Researcher: The target is a bacterial proline racemase: MRSQRVFTTIDTHTGGNPTRTLISGLPKLIGETMAEKMLHMKKEYDWIRKLLMNEPRGHDVMSGALLTDPCHPEADIGVIYIETGGYLPMCGHDTIGVCTALVESGLIPVVEPITSLKLDTPAGLVEVDIAVQDGKAKEVSFCNIPAFY
The starting binder is an 88-residue minibinder: RRRERPFDDGDPYPSIFVVDEDPDDDILEVAIRAIMRPFRRRARRRGISDEDFERMLRRALRRAMANPDEPTPYKNPPIPFRIYIIKR

Predicted starting complex, target first:
Amino acid sequence: MRSQRVFTTIDTHTGGNPTRTLISGLPKLIGETMAEKMLHMKKEYDWIRKLLMNEPRGHDVMSGALLTDPCHPEADIGVIYIETGGYLPMCGHDTIGVCTALVESGLIPVVEPITSLKLDTPAGLVEVDIAVQDGKAKEVSFCNIPAFY
Amino acid sequence: RRRERPFDDGDPYPSIFVVDEDPDDDILEVAIRAIMRPFRRRARRRGISDEDFERMLRRALRRAMANPDEPTPYKNPPIPFRIYIIKR
């Protein structure tokens, strides 16, 4: 089994802030919601977050995201946000990095001039419009940002 | 509605993490495919054939596997990427 042995990320910067997006190698996460999948990740696979975030491969203020199957039937993909200190239910700047990684990775159909996505996050469904030109993400517009408790 | 630019500081780049106590030719092939799949198109745009890109990656990965305690291999001018070999 090659899951958990080779991990591939796409690393991006937004306003000088890095985002590391894991696009392959994540094991199947169990949960009926993304919050439950985040808990399963924390419980059983937290070594993967540390692998990606800690020195020498990352740094103290590193952040990123894990791409996985969504729970919400209308979602295009599931996203779990990570950082050196743990897990976040959502992060705006990392979402921009995720959108860039999705356009570059071939994991989603890309439509020019606008690709619309629904991201399933522990904070809820995040809807974005991505401006795409010549296969590159140019801008990310947040259509809906969920509230959480 | 808030607009954000996805990228300020150059092109996105791949990082590959190979977690294996004793990596072999099978893990090498998995790693090569993992890099080539998302980046083949960018390499072709820069005039690098698939065969040359694979050869470059294989060389970089073999160096990384032979020297796991050394820093990440130096960035290749046509496509920047980083390789980490981790014993677990």
């Amino acid at each position: 089994m090659r899951s958990q042995r080779v991990f591939t990320t796409i690393d991006t910067h937004t306003g000088g802030n890095p985002t590391r997006t894991l696009i392959s190698g994540l094991p199947k996460l169990i949960g009926e919601t993304m919050a439950e999948k985040m808990l399963h990740m924390k419980k059983e696979y937290d070594w993967i977050r540390k692998l990606l975030m800690n020195e020498p491969r990352g740094h103290d203020v590193m952040s990123g995201a894990l791409l996985t199957d969504p729970c919400h039937p209308e979602a295009d993909i599931g996203v779990i946000y990570i950082e050196t200190g743990g897990y976040l239910p959502m992060c705006g700047h990392d979402t921009i990095g995720v959108c860039t990684a999705l356009v570059e990775s071939g994991l989603i159909p890309v439509v020019e001039p606008i690709t619309s996505l629904k991201l399933d996050t522990p904070a809820g469904l995040v809807e974005v419009d991505i401006a795409v030109q010549d296969g590159k993400a140019k801008e990310v517009s947040f259509c809906n940002i969920p509230a959480f408790y | 509605r808030r607009r954000e630019r996805p990228f300020d500081d150059g092109d996105p780049y791949p990082s590959i993490f190979v977690v294996d106590e004793d990596p072999d030719d099978d893990i090498l092939e998995v790693a090569i495919r993992a890099i080539m799949r998302p980046f083949r198109r960018r390499a072709r745009r820069r005039g690098i054939s698939d065969e040359d890109f694979e050869r470059m990656l294989r060389r970089a990965l073999r160096r990384a596997m032979a020297n796991p305690d050394e820093p990440t291999p130096y960035k290749n001018p046509p496509i920047p990427f980083r390789i980490y070999i981790i014993k677990r």
Where does it sit?

Modeller: Its strand from Y13 to V19 pairs with target residues R5 to D11, extending the target's sheet. Its N-terminal loop lies along target K138 to C143, and two helices and another strand flank the pairing. These structures and every binding outcome come from computation, not experiment.

Researcher: Call the best design so far the template. What do the binder swaps E21D and Y84L do to it?

Modeller: They are expected to hurt. Binder E21 has no stable contact, while Y84, on a flanking strand, rests against target R57. The mutant cannot be placed reliably, so losing that ring is only a possible cause.

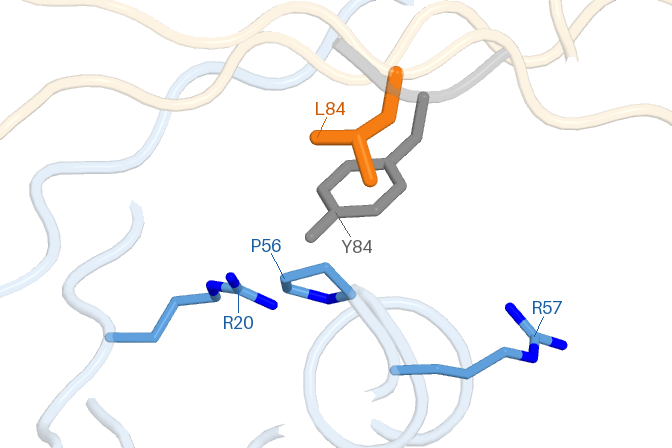
Y84L near target R20, P56 and R57, with the old side chain gray, the new one orange and target residues blue. In every panel, a dashed line is a polar contact in that particular model; some don't hold up in repeat predictions, and the text doesn't count them.

Researcher: And E4A with Y84E?

Modeller: Predicted affinity falls. Binder E84 forms a salt bridge with target R57, but the pair still loses. In the N-terminal loop, alanine keeps the backbone hydrogen bond to target V140 yet no longer reaches I96 and F142 as E4 does, which may contribute.

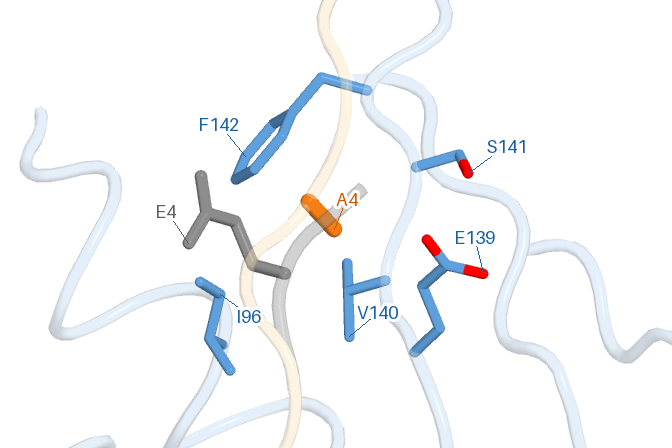
E4A beside target I96, V140 and F142.

Researcher: What about P6D and F17V?

Modeller: That mutant is a far poorer predicted binder, with no dependable pose. In the template, binder P6 lies against target A137 to E139. Binder F17, on the pairing strand, nestles among target F7, T9, R20, L51, L52 and R57. Valine may underfill that largely hydrophobic pocket.

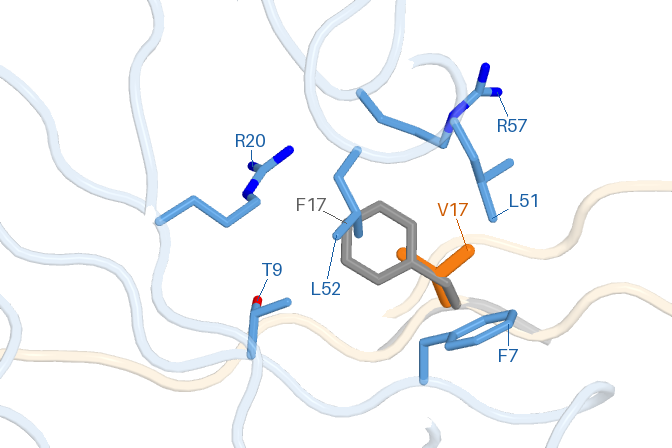
F17V among target F7, T9, L51 and L52.

Researcher: How does F17I fare with P38L?

Modeller: It scores below the template. Binder P38 only grazes the target, whereas leucine meets target I10, I23 and L107. Isoleucine keeps the strand pairing, but its side chain holds only target L51 and R57. That loss plausibly outweighs the leucine's gain.

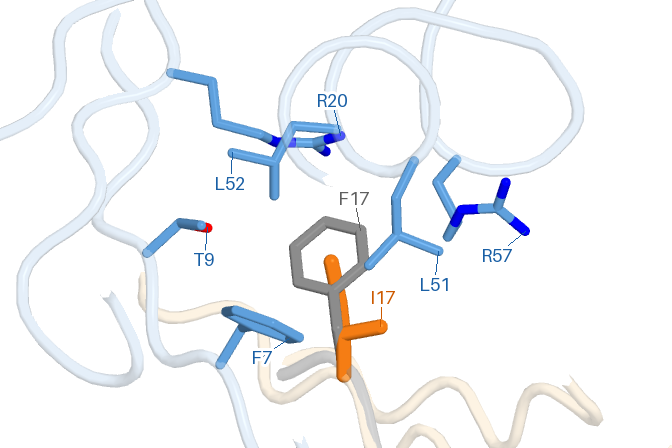
F17I among target F7, L51, L52 and R57.

Researcher: Suppose S15F accompanies F17V.

Modeller: The pair is predicted to be harmful. Binder F15 gives up serine's hydrogen bond to target D11 and leans on T9, R20 and R57. Binder V17 loses most of the pocket, so a ring two positions along the strand seems no substitute.

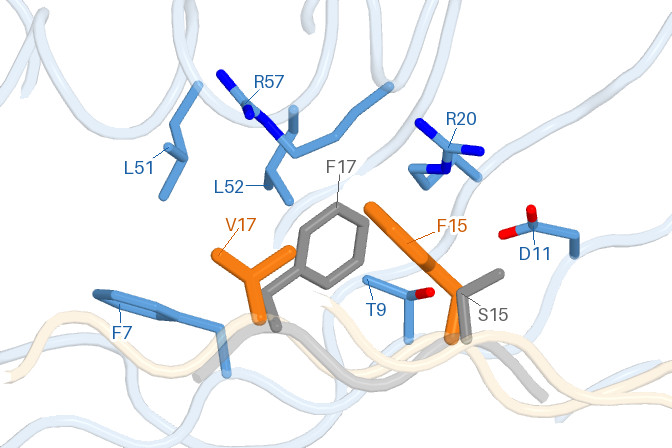
F17V and S15F near target T9, D11, L51 and R57.

Researcher: And S15F with V30R?

Modeller: Predicted binding weakens, and the placement is uncertain. Binder V30, on the first helix, normally touches target R2 and V6. A long cationic side chain might suit those neighbours badly, but either swap could be responsible.

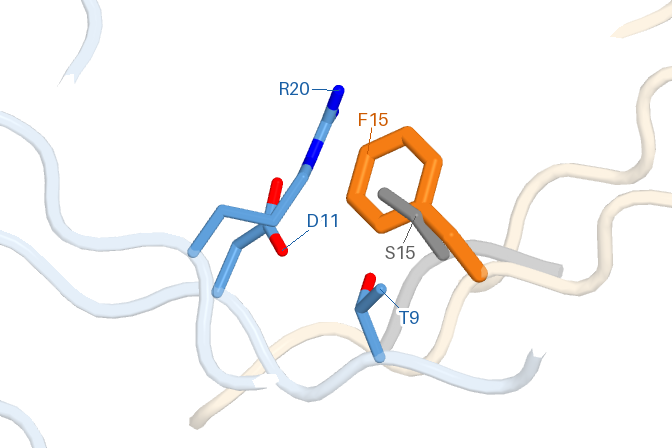
S15F beside target T9, D11 and R20.

Researcher: What happens with R5N and D26K?

Modeller: Predicted affinity is about level. Binder R5 only brushes the target, and N5, D26 and K26 make no lasting contact. The pose shifts and binder R1 and R3 lose their salt bridges to target D129 and E139, suggesting that those are dispensable.

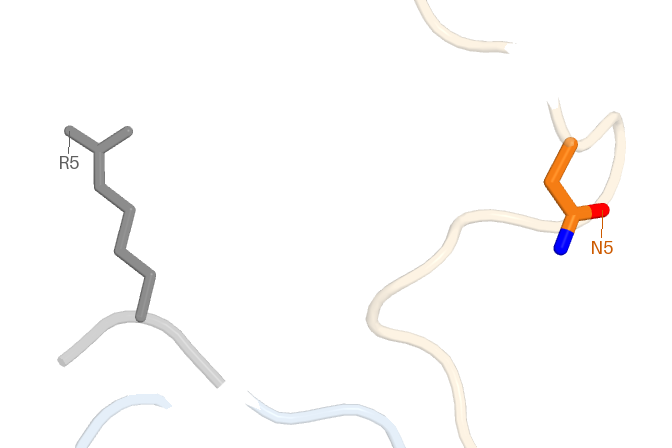
R5N, with the old binder overlaid on the new pose.

Researcher: P14L and R88K?

Modeller: Together they are predicted to be harmless. Leucine on the pairing strand picks up target T8, while lysine at the binder's C-terminus lets go of target W47. These changes may cancel, or both may matter little.

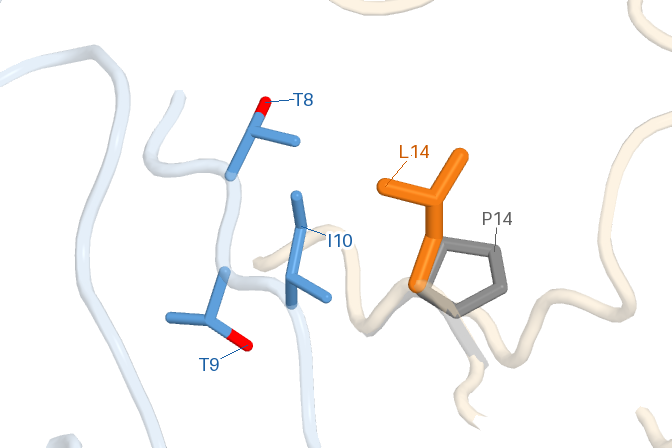
P14L beside target T8, T9 and I10.

Researcher: How about R2E with I86L?

Modeller: The mutant scores about even with the template. Binder E2 gains a backbone hydrogen bond to target F142 and touches I145, but binder E4 loses its bond to target V140. Binder L86 keeps target L51 and drops R57. It looks like an exchange of comparable contacts.

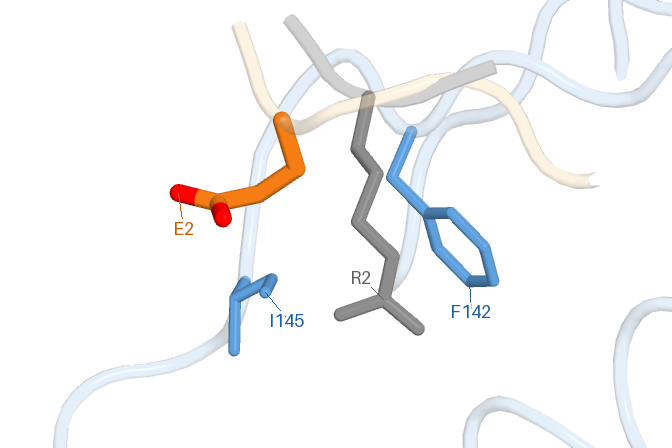
R2E beside target F142 and I145.

Researcher: What of P12I and A34K?

Modeller: They are expected to help, and this mutant becomes the template. Isoleucine, just before the pairing strand, touches target T12 and E104 as proline does. On the first helix, binder A34 hardly reaches the target, whereas lysine hydrogen-bonds to the backbone of target S3 and V6 and to S24. Its length and amine offer a likely explanation, though neither swap appears alone.

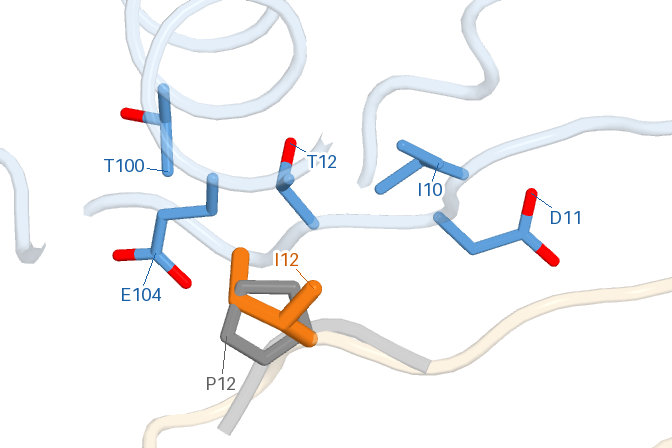
P12I near target I10, T12 and E104.

Researcher: On that template, what do Y13I and F17D do?

Modeller: Predicted affinity falls sharply, and no trustworthy pose emerges. Binder Y13 normally pairs with target D11 and touches H13. Aspartate at binder position 17 would put a charge in a hydrophobic pocket, which is probably costly.

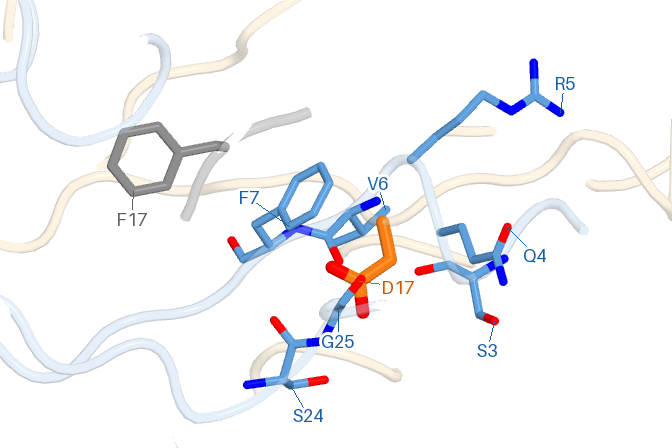
F17D, with the mutant overlaid on the earlier pose, near target R5, V6 and F7.

Researcher: And F7Y with R82D?

Modeller: This is a much better predicted binder, so both swaps join the template. Binder F7 has no stable contact by this point, and tyrosine merely skims target H13 and T14. Binder position 82, on a flanking strand, makes no steady contact with either side chain. Binder S15 even loses its bond to target D11. The contacts do not explain the gain.

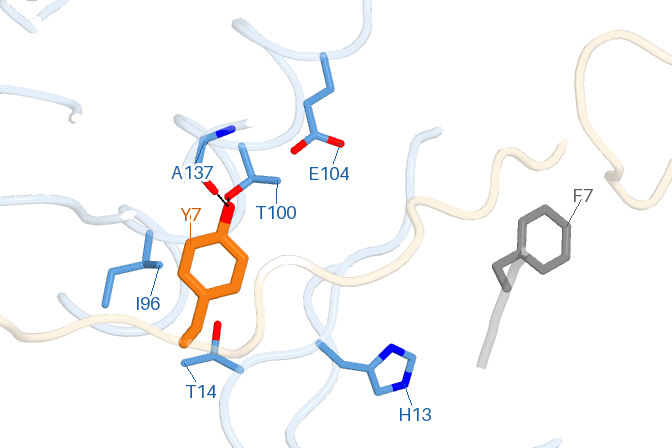
F7Y near target H13 and T14, with the old binder overlaid on the new pose.

Researcher: What about R3P with S15F?

Modeller: It scores far below the template. The pose shifts, and binder F15 rests on target D11 while still pairing with T9. Proline loses arginine's light touch on target S141. Nearby, binder R1 leaves target C143 and binder R2 loses the backbone bond it makes to target F142 in this template. Proline may distort the loop.

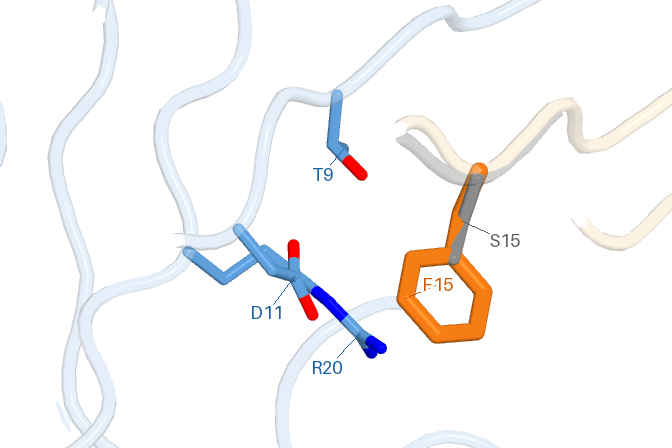
S15F near target T9, D11 and R20.

Researcher: E4P and F17V?

Modeller: They are expected to hurt badly. Proline abandons target I96 and F142, and binder R1 and R2 lose the same two contacts. Valine keeps target F7 and L51 and adds R57, but misses T9 and L52. Both loop and pocket seem to suffer.

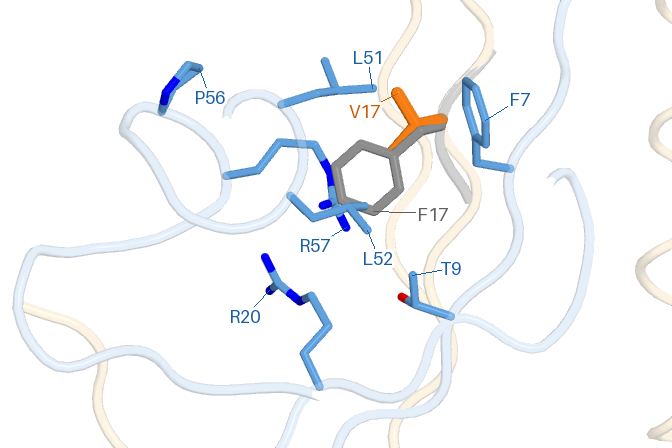
F17V among target F7, T9, L51 and L52.

Researcher: What do V19I and A31I do?

Modeller: Predicted affinity drops steeply, leaving no reliable pose. Binder V19 pairs with target R5 and touches target F7, while binder A31 sits against target V6. Both swaps add bulk, so crowding is possible but unconfirmed.

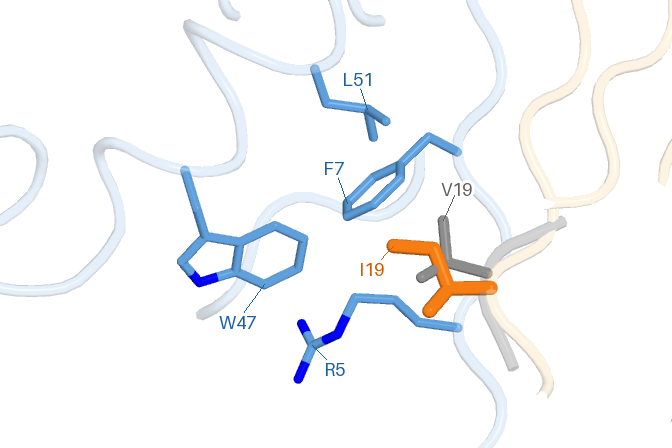
V19I near target R5, F7, W47 and L51.

Researcher: And R3Q with F17Y?

Modeller: The pair is predicted to be very harmful. Glutamine gains a hydrogen bond to target S141 and touches E139. Tyrosine keeps target F7, T9 and L52 but trades L51 for P56. Its hydroxyl may suit the pocket poorly, though binder R1, D20 and V30 also lose contacts.

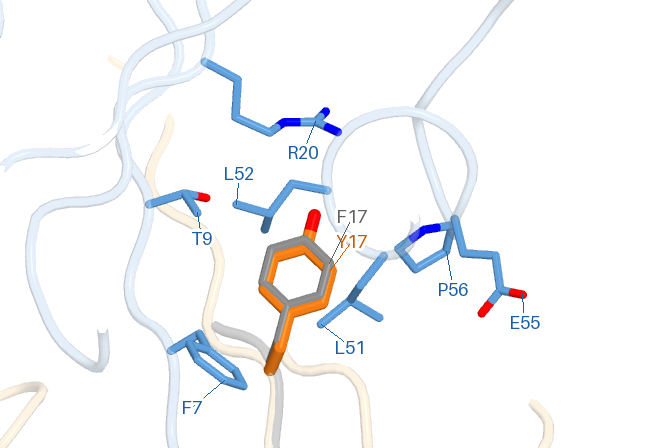
F17Y among target F7, L51, L52 and P56.

Researcher: How do R1K and D20I fare?

Modeller: They make a much poorer predicted binder. Lysine only grazes target C143, where arginine sits snugly. At the end of the pairing strand, isoleucine forfeits aspartate's salt bridge to target R2, and binder I27 and V30 leave target V6. Losing that charge pair may loosen this end of the interface.

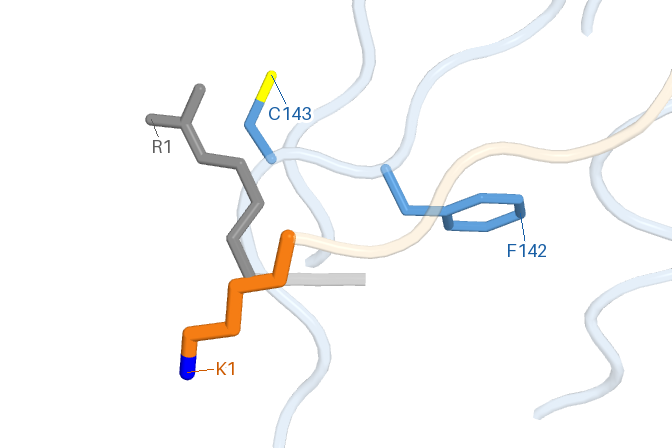
R1K beside target F142 and C143.

Researcher: Which design comes out best overall?

Modeller: The one carrying F7Y, P12I, A34K and R82D. It scores far above the start, with a confidently predicted interface: RRRERPYDDGDIYPSIFVVDEDPDDDILEVAIRKIMRPFRRRARRRGISDEDFERMLRRALRRAMANPDEPTPYKNPPIPFDIYIIKR

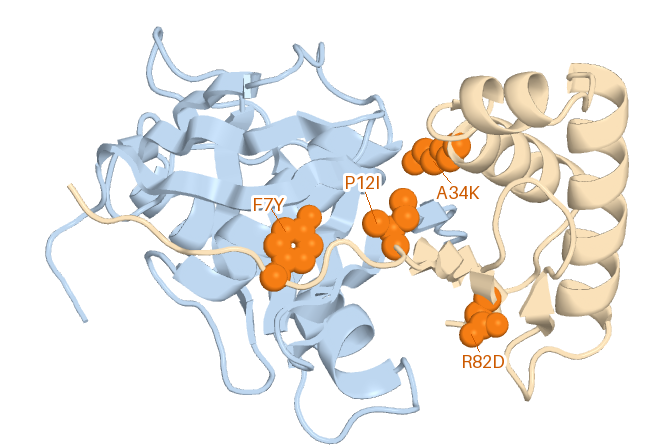
The final complex, with the target pale blue, the binder pale orange and side chains that differ from the start as orange spheres.

Researcher: So what does this target want from a binder?

Modeller: The predictions favor a strand whose positions 13, 15, 17 and 19 pair with target D11, T9, F7 and R5. They favor phenylalanine at 17, against target F7, T9, L51 and L52, with small serine at 15 and valine at 19. Binder I27, V30 and A31 supply nonpolar cover for target V6, K34 reaches its backbone, and acidic D20 meets target R2. In the N-terminal loop, binder R1, R2 and E4 hold target C143, F142 and I96. Binder I12, Y7 and D82 belong to the favored pairs, although their individual roles are unclear.

The predictions disfavor replacing binder F17 or Y84, a ring at 15, proline at 3 or 4, removing the charge at 20, and enlarging 19 and 31 together. Every swap comes with a partner, so each of these preferences is an inference.